# Fitting a nanobody to D-aminoacyl-tRNA deacylase

An exposed strand offers backbone hydrogen bonds that demand precise alignment, while the leucines and valines beside it call for a nonpolar cover. A nanobody at this site on D-aminoacyl-tRNA deacylase from Digenea has to meet both needs at once. All structures here are computer models, and the effects on binding are predicted from them, not measured.

Target sequence: MRAVVQRVKQASVSVNDSIISQIGRGILVLIGLSRRDTENDMEYMVRKILNIRLFPSQDGIKRWDKSVKDLNLEILCVSQFTLYSELKGNKLDFHYAMDPKLSKDIYSQLINQLKKNYNEDKVKVDW

Starting nanobody: QVQLVESGGGLVQAGGSLRLSCAASESGYTILDMGWFRQAPGPEREFVATIDWSDGLTYYRNSVKGRFTISRDNAKNTVYLQMNNMKPEDTAVYYCAAGGIRLGDTAKVTLYWGQGTQVTVSS

Predicted complex (target, then binder):
């Protein structure tokens, strides 16, 4: 499991110029999954995403002091299989018809763990 | 804007082969993945195959596994679909699709669709 984390002032996901998900200040997380990913890999990634220090301190002296969790900011998650969100038109659908194992897959569990360990309203997805 | 241009569609006899290609022209976006979808007369486009642009991990619809092969040429921003042992049920309009990202203070993720190319398999 790999992630690219980008600090943002805002981020969005769109399909043919129609925005389907968006956040303000926070992080964009681009998630790469592996068939070998374990429960421990997922738990590690959830902690890393929530606690990586990407924001300055309140007084501005430290550039890398605060996490998204510390500042109660938003998270937009995007999987490497971004195209799977189009299986059911413009609506996000958790049912992946091309692979039942992928519909039960680590990505959905990762999102659920982020929401569980943070704030459901602050975690947005590409699907 | 990104534009996707499909080519290689046409008429083929059952058991025959076709190769589709799709070239992406892009400005300011990094391709995350590319893939192929198809639509027969009916309600929805169905997934056929995808390829991750960075590591080449592939994924296929079960009904095409072993017959179709997706591949990429990152230097040309081009995805290919080699379709072998074709069957009448493979008849559809085939659409190229790409997921792209632009990073920065204002980040954007977007999905792009091609215009489609007709593939017809005769018995």
């Amino acid at each position: 499991m790999r992630a690219v984390v980008q600090r943002v002032k805002q981020a969005s996901v769109s399909v043919n110029d129609s925005i389907i998900s968006q956040i303000g200040r926070g992080i964009l997380v681009l998630i790469g999954l592996s068939r070998r990913d374990t429960e421990n890999d997922m738990e590690y990634m959830v902690r890393k995403i929530l606690n990586i220090r990407l924001f300055p301190s309140q007084d501005g002296i430290k550039r890398w002091d605060k996490s998204v969790k510390d500042l109660n900011l938003e998270i937009l998650c995007v999987s490497q299989f971004t195209l799977y969100s189009e299986l059911k038109g413009n609506k996000l659908d958790f049912h992946y018809a091309m692979d039942p194992k992928l519909s039960k897959d680590i990505y959905s569990q990762l999102i659920n763990q982020l929401k569980k360990n943070y704030n459901e309203d602050k975690v947005k997805v590409d699907w | 804007q990104v534009q996707l241009v499909e080519s290689g569609g046409g008429l083929v006899q059952a058991g025959g082969s076709l190769r589709l290609s799709c070239a992406a022209s892009e400005s300011g976006y990094t391709i995350l993945d590319m893939g192929w979808f198809r639509q027969a007369p009916g309600p929805e486009r169905e997934f056929v195959a995808t390829i991750d642009w960075s590591d080449g991990l592939t994924y296929y619809r079960n009904s095409v596994k072993g017959r179709f092969t997706i591949s990429r040429d990152n230097a040309k921003n081009t995805v290919y679909l080699q379709m072998n042992n074709m069957k009448p049920e493979d008849t559809a309009v085939y659409y190229c699709a790409a997921g792209g990202i632009r990073l920065g203070d204002t980040a954007k993720v977007t999905l792009y669709w091609g215009q489609g190319t007709q593939v017809t398999v005769s018995s």

Numbering runs sequentially along each chain, without an antibody scheme. In the starting model, the binder's CDR3 loop pairs backbone to backbone with target Lys9, Gln10, Ser12 and Ser14, while CDR1, CDR2 and the framework cover target Leu30, Leu83 and Leu87. Every mutation is in the binder.

## 1. What do Gly99Asn and Val109Ile do together?

In CDR3, Gly99 grazes target Leu83, while Val109 pairs with the backbone of target Ser12 and Ser14 and rests on Val13 and Val78. The variant comes out behind the starting design in the prediction. It has no reliable modelled placement, so crowding by either larger side chain is only a guess.

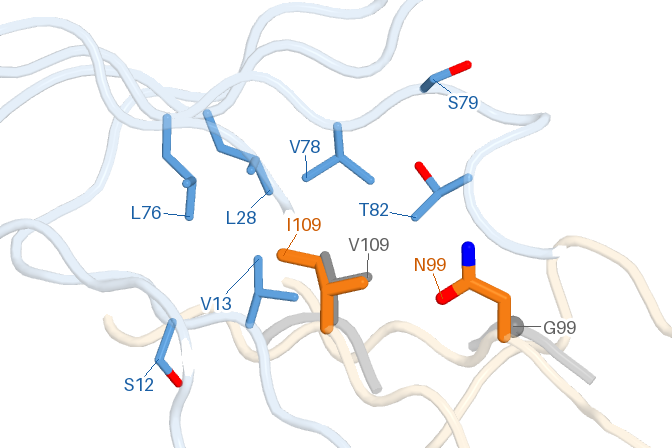
Val109Ile and Gly99Asn are shown with old side chains in gray, new ones in orange, and target residues including Val13, Val78 and Thr82 in blue. In every panel, a dashed line is a polar contact in that particular model; some don't hold up in repeat predictions, and the text doesn't count them.

## 2. How does Lys108Asn fare?

Lys108, in the paired stretch of CDR3, only brushes target Ser12. Predicted binding is improved, and this variant becomes the running best. Asn108 hydrogen-bonds to Ser12, while binder Leu32 and Phe37 gain contacts with target Thr82 and Glu86, respectively. A short amide probably meets the nearby serine more readily than a long, flexible lysine does.

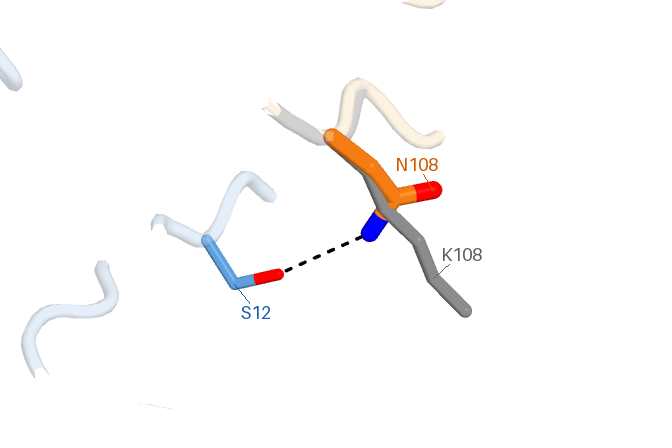
Lys108Asn is shown beside target Ser12.

## 3. What follows from Gly99Pro?

Gly99 now makes light contact with target Thr82. The modelled interaction gets much weaker, and no dependable arrangement emerges. Proline restricts the backbone and removes its amide hydrogen, which may distort the base of CDR3.

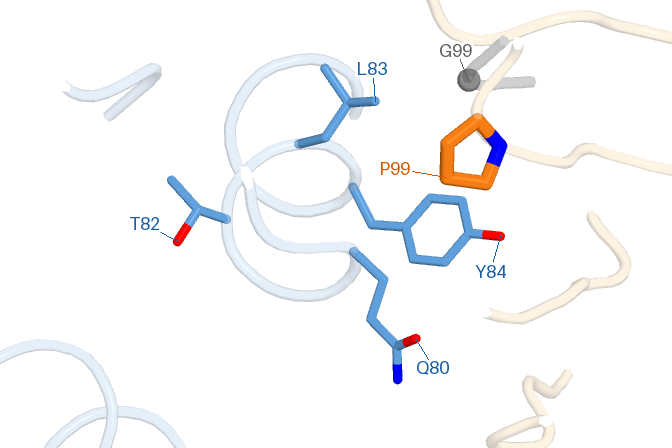
Gly99Pro appears with target Gln80, Thr82, Leu83 and Tyr84.

## 4. What happens with Asp33Val and Gly104Trp?

Asp33 in CDR1 lies against target Phe81, Thr82 and Leu83 and hydrogen-bonds to the latter two. Gly104 in CDR3 skims target Gln6, Arg7 and Val8. The variant falls far behind in the prediction and cannot be placed with confidence. Valine's side chain cannot hydrogen-bond and tryptophan needs much more room than glycine, so either could be responsible.

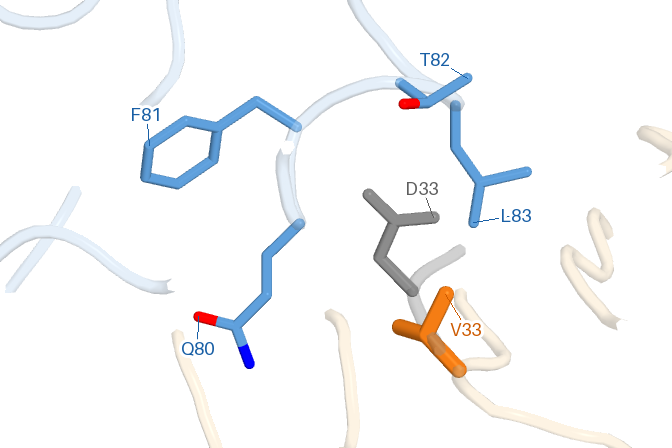
Asp33Val is drawn with target Gln80 through Leu83.

## 5. How does the loop respond to Gly104Asn?

Here Gly104, at the fringe of target Gln6, Arg7 and Val8, changes alone. Predicted binding is greatly reduced, and the binder's position becomes uncertain. The loop may need glycine's small size or its unusual backbone angles.

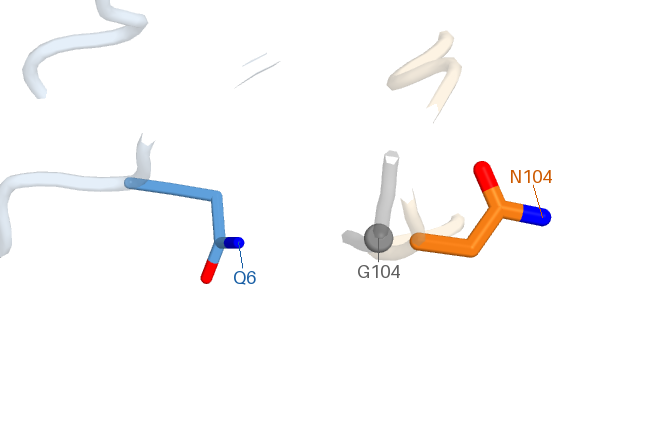
Gly104Asn is shown near target Gln6.

## 6. What is the effect of Tyr112Phe?

Tyr112, at the end of CDR3, has no consistent contact with the target. Without its hydroxyl, the modelled interaction gets weaker. Phe112 finds no lasting partner either. Binder Thr106 loses its packing against target Gln10 and binder Asp52 meets target Gln80, but these changes do not clearly explain the result.

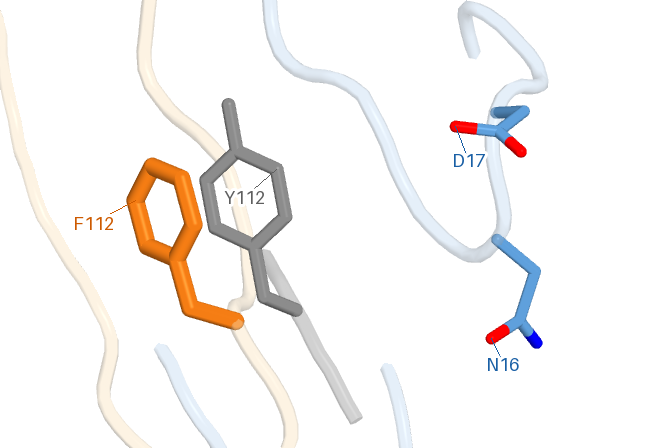
Tyr112Phe appears with target Asn16 and Asp17.

## 7. Where does Gly104Gln lead?

A longer amide now replaces the glycine bordering target Gln6, Arg7 and Val8. This variant comes out far behind in the prediction, with no trustworthy placement. Extra reach does not help, which suggests that having a side chain here is itself the difficulty.

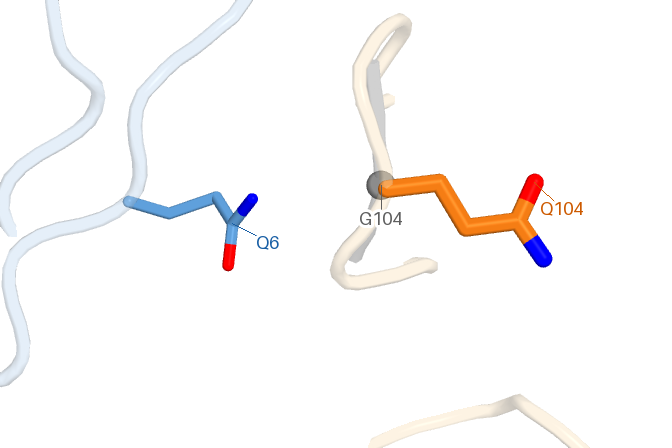
Gly104Gln is drawn beside target Gln6.

## 8. What comes of Leu103His and Thr110Ser?

In CDR3, Leu103 leans on target Gln6, and Thr110 has only a glancing contact with target Ser14. Predicted binding is sharply reduced, and the complex is too uncertain to read contacts from. Losing leucine's nonpolar packing is a plausible cause, although the serine may contribute.

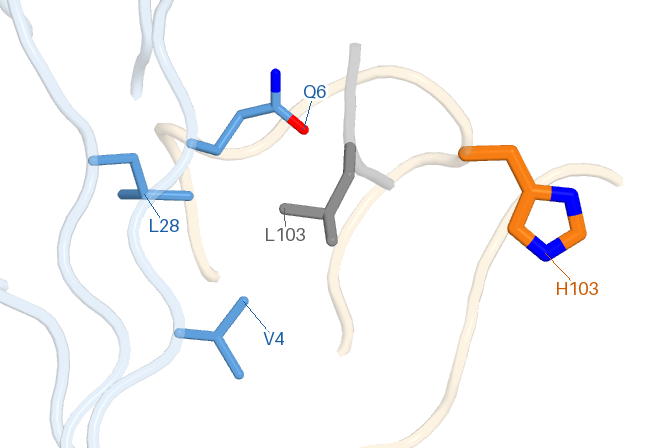
Leu103His is overlaid on the earlier design's pose, with target Val4, Gln6 and Leu28.

## 9. How does Ile101His compare?

Ile101 in CDR3 sits against target Leu30. The modelled interaction gets far weaker, and the binder finds no convincing position. A flat, polar imidazole is probably a poor match for this aliphatic patch.

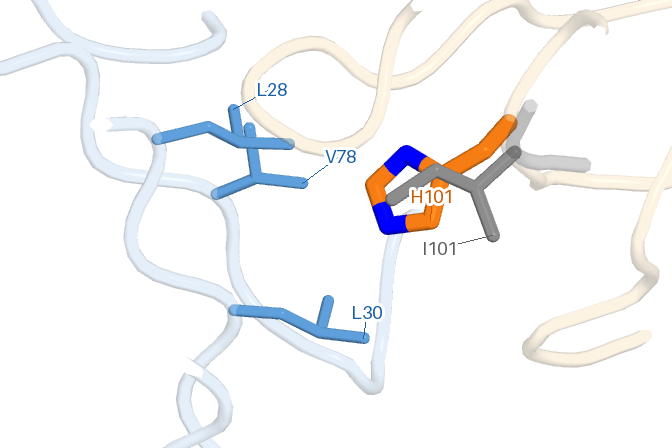
Ile101His is superimposed on the earlier design's pose, with target Leu28, Leu30 and Val78.

## 10. What does Asp105Ala change?

Asp105 in CDR3 pairs with the backbone of target Lys9 and Gln10, and also packs against Lys9 and forms a salt bridge with it. Predicted binding is reduced. Ala105 keeps the backbone bonds and packing, but the salt bridge disappears, as does the packing of binder Asp33 against target Thr82. Alanine seems to give up the charge pair without offering anything in return.

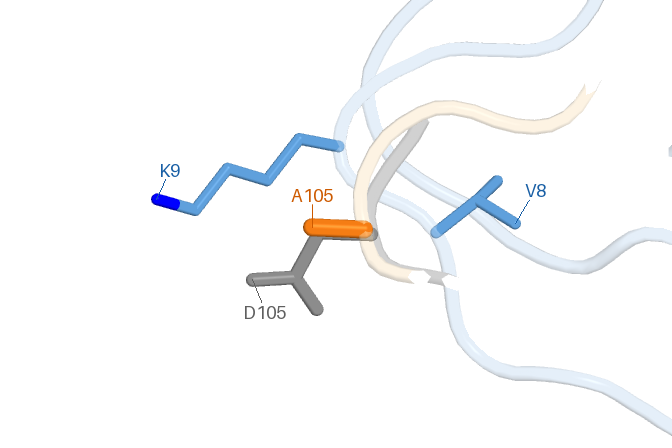
Asp105Ala is shown with target Val8 and Lys9.

## 11. What about Ile101Leu?

The side chain resting on target Leu30 keeps its size and nonpolar character but branches differently. The variant comes out behind in the prediction. Leu101 still touches Leu30, and the framework gains contacts with target Tyr84 and Leu87, but CDR1 loses some with target Phe81 and Thr82. Shape at position 101 may therefore influence how the neighbouring loop sits.

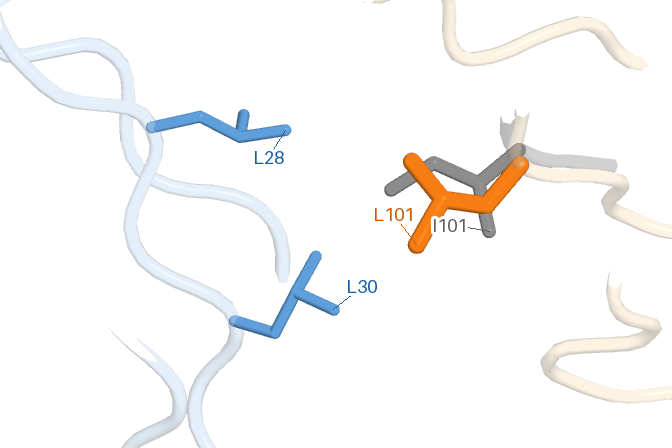
Ile101Leu appears beside target Leu28 and Leu30.

## 12. How do Gly99Arg and Asp105Pro fare?

Gly99 hardly reaches target Thr82, while Asp105 has its backbone pairing and its salt bridge to target Lys9. The modelled interaction gets stronger, and both mutations join Lys108Asn in the running best. Arg99 hydrogen-bonds to target Gln80 and the backbone of Ser79. Pro105 loses the salt bridge but retains the pairing and packing.

The binder also shifts, bringing its Tyr112 into a hydrogen bond with target Asp17 and shedding some CDR1 contacts. Arginine's reach or proline's stiffening of the loop could outweigh these losses, but their contributions cannot be separated.

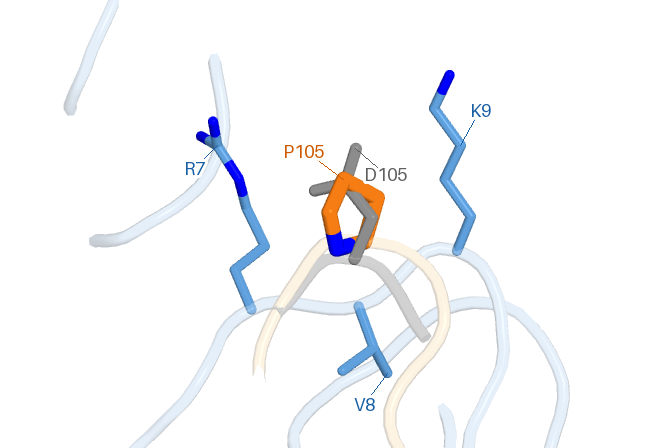
Asp105Pro is drawn with target Arg7, Val8 and Lys9.

## 13. What results from Arg99Phe and Gly104Asn?

Arg99 bonds to target Ser79 and Gln80, and the backbone of Gly104 now bonds to target Gln6. Predicted binding is reduced. Phe99 trades hydrogen bonds for packing against target Val78, Gln80 and Leu83, while Asn104 holds no stable contact. The binder moves, and its Pro105 unpairs from target Lys9 and Gln10. Gly104Asn is a likely contributor, given its earlier effect alone, so phenylalanine's own effect remains unclear.

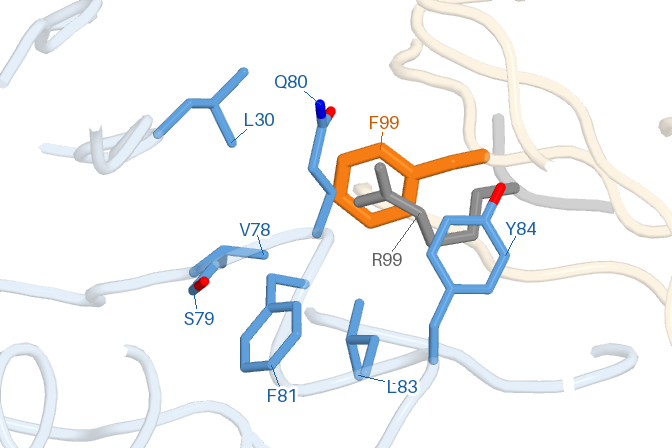
Arg99Phe is shown among target residues including Val78, Ser79, Gln80 and Leu83.

## 14. What happens with Thr106Tyr and Leu111Asn?

In CDR3, Thr106 touches target Gln10, and Leu111 pairs with the backbone of target Ser14 and Asn16. The variant comes out ahead in the prediction, so both mutations enter the running best. Tyr106 spans target Lys9 and Gln10. In place of the old pairing, Asn111 hydrogen-bonds to the backbone and side chain of target Asn16 and contacts Leu87.

As the binder resettles, its Trp113 also bonds to Asn16, although its Asn108 and Tyr112 give up some hydrogen bonds. The ring may cover long side chains better, and the amide may suit its polar neighbour; either could supply the gain.

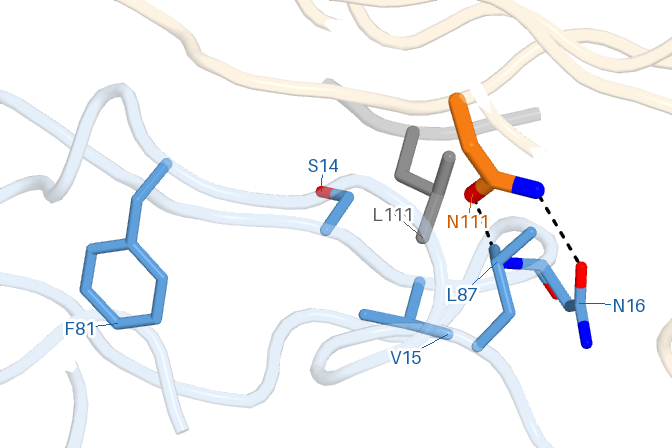
Leu111Asn appears with target residues including Ser14, Asn16 and Leu87.

## 15. Where do Leu32Glu and Gly104Gln lead?

Leu32 in CDR1 covers target Leu30, and Gly104 makes its backbone bond to target Gln6. The modelled interaction gets much weaker. Glu32 scarcely meets Leu30, and Gln104 has no regular partner. In the shifted complex, binder Asp33 and Thr50 lose their packing against target Leu83, and binder Arg99 loses a salt bridge to target Asp126. A charge beside leucine is probably costly, but Gly104Gln alone already causes a large predicted loss.

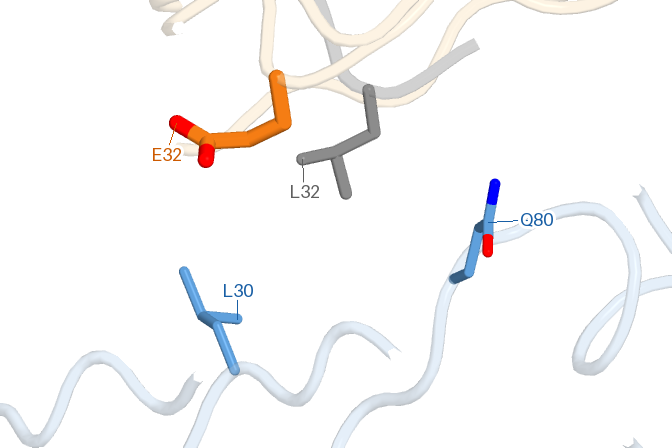
Leu32Glu is drawn with target Leu30 and Gln80.

## 16. What do Leu57Lys and Val109Thr do?

Leu57 in CDR2 grazes target Arg35, while Val109 pairs with the target strand and contacts target Val13 and Val78. Predicted binding is essentially unchanged, and neither mutation is kept. Lys57 hydrogen-bonds to target Ser103. Thr109 preserves the pairing and the Val78 contact but lets go of Val13, and binder Asn108 loses its bond to target Ser12. The gains and losses may roughly cancel.

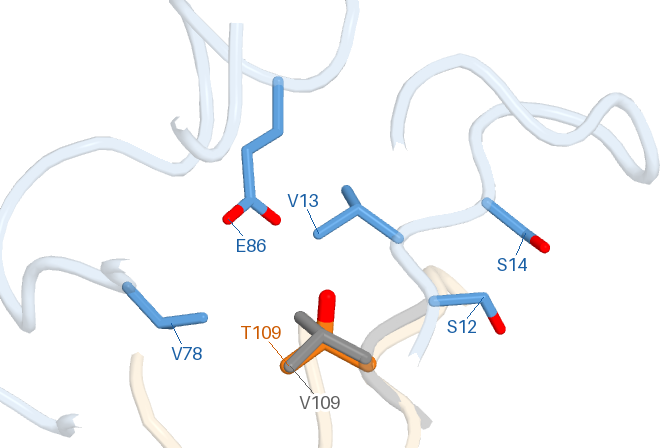
Val109Thr is shown with target residues including Ser12, Val13, Ser14 and Val78.

## 17. How do Gly35Asp and Ala107Lys compare?

Gly35 in CDR1 just reaches target Leu83, and Ala107 in CDR3 pairs with the backbone of target Gln10 and Ser12. The variant lands far behind in the prediction, without a credible placement. Both mutations put a larger, charged group where space may be scarce, and either could disrupt the fit.

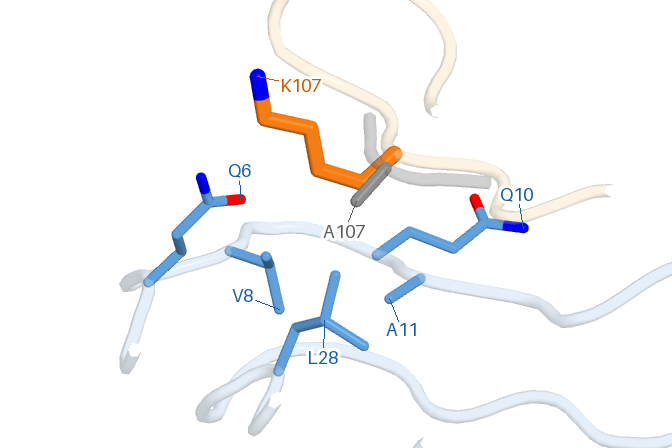
Ala107Lys appears with target residues including Val8, Gln10, Ala11 and Leu28.

## What does this target want from a binder?

The overall best is variant 14, carrying Gly99Arg, Asp105Pro, Thr106Tyr, Lys108Asn and Leu111Asn. Its predicted binding is greatly improved over the start, and its interface is modelled with moderate confidence.

Final nanobody: QVQLVESGGGLVQAGGSLRLSCAASESGYTILDMGWFRQAPGPEREFVATIDWSDGLTYYRNSVKGRFTISRDNAKNTVYLQMNNMKPEDTAVYYCAARGIRLGPYANVTNYWGQGTQVTVSS

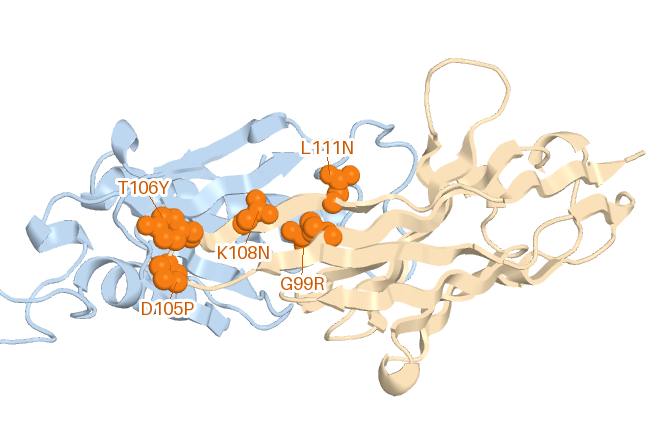
The final complex shows the target in pale blue and the binder in pale orange, with side chains that differ from the start as orange spheres.

The predictions favor a CDR3 whose positions 105, 107 and 109 pair with the target backbone between Lys9 and Ser14, with a short amide at 108 for target Ser12. Nonpolar binder residues supply the packing: Leu32, Ile101 and Val109 cover target Leu30, Leu28, Val13 and Val78, and Leu103 rests on target Gln6. Binder Asp33 adds a hydrogen bond to the backbone of target Leu83. A long, positive Arg99 with a rigid Pro105, and an aromatic Tyr106 with a polar Asn111, are favored as pairs.

The predictions also favor keeping glycine at binder position 104 and tyrosine at 112, and avoiding proline at 99, histidine or leucine at 101, and alanine at 105. Charges at 32, 35 and 107 look risky too, although that evidence comes only from combined mutations.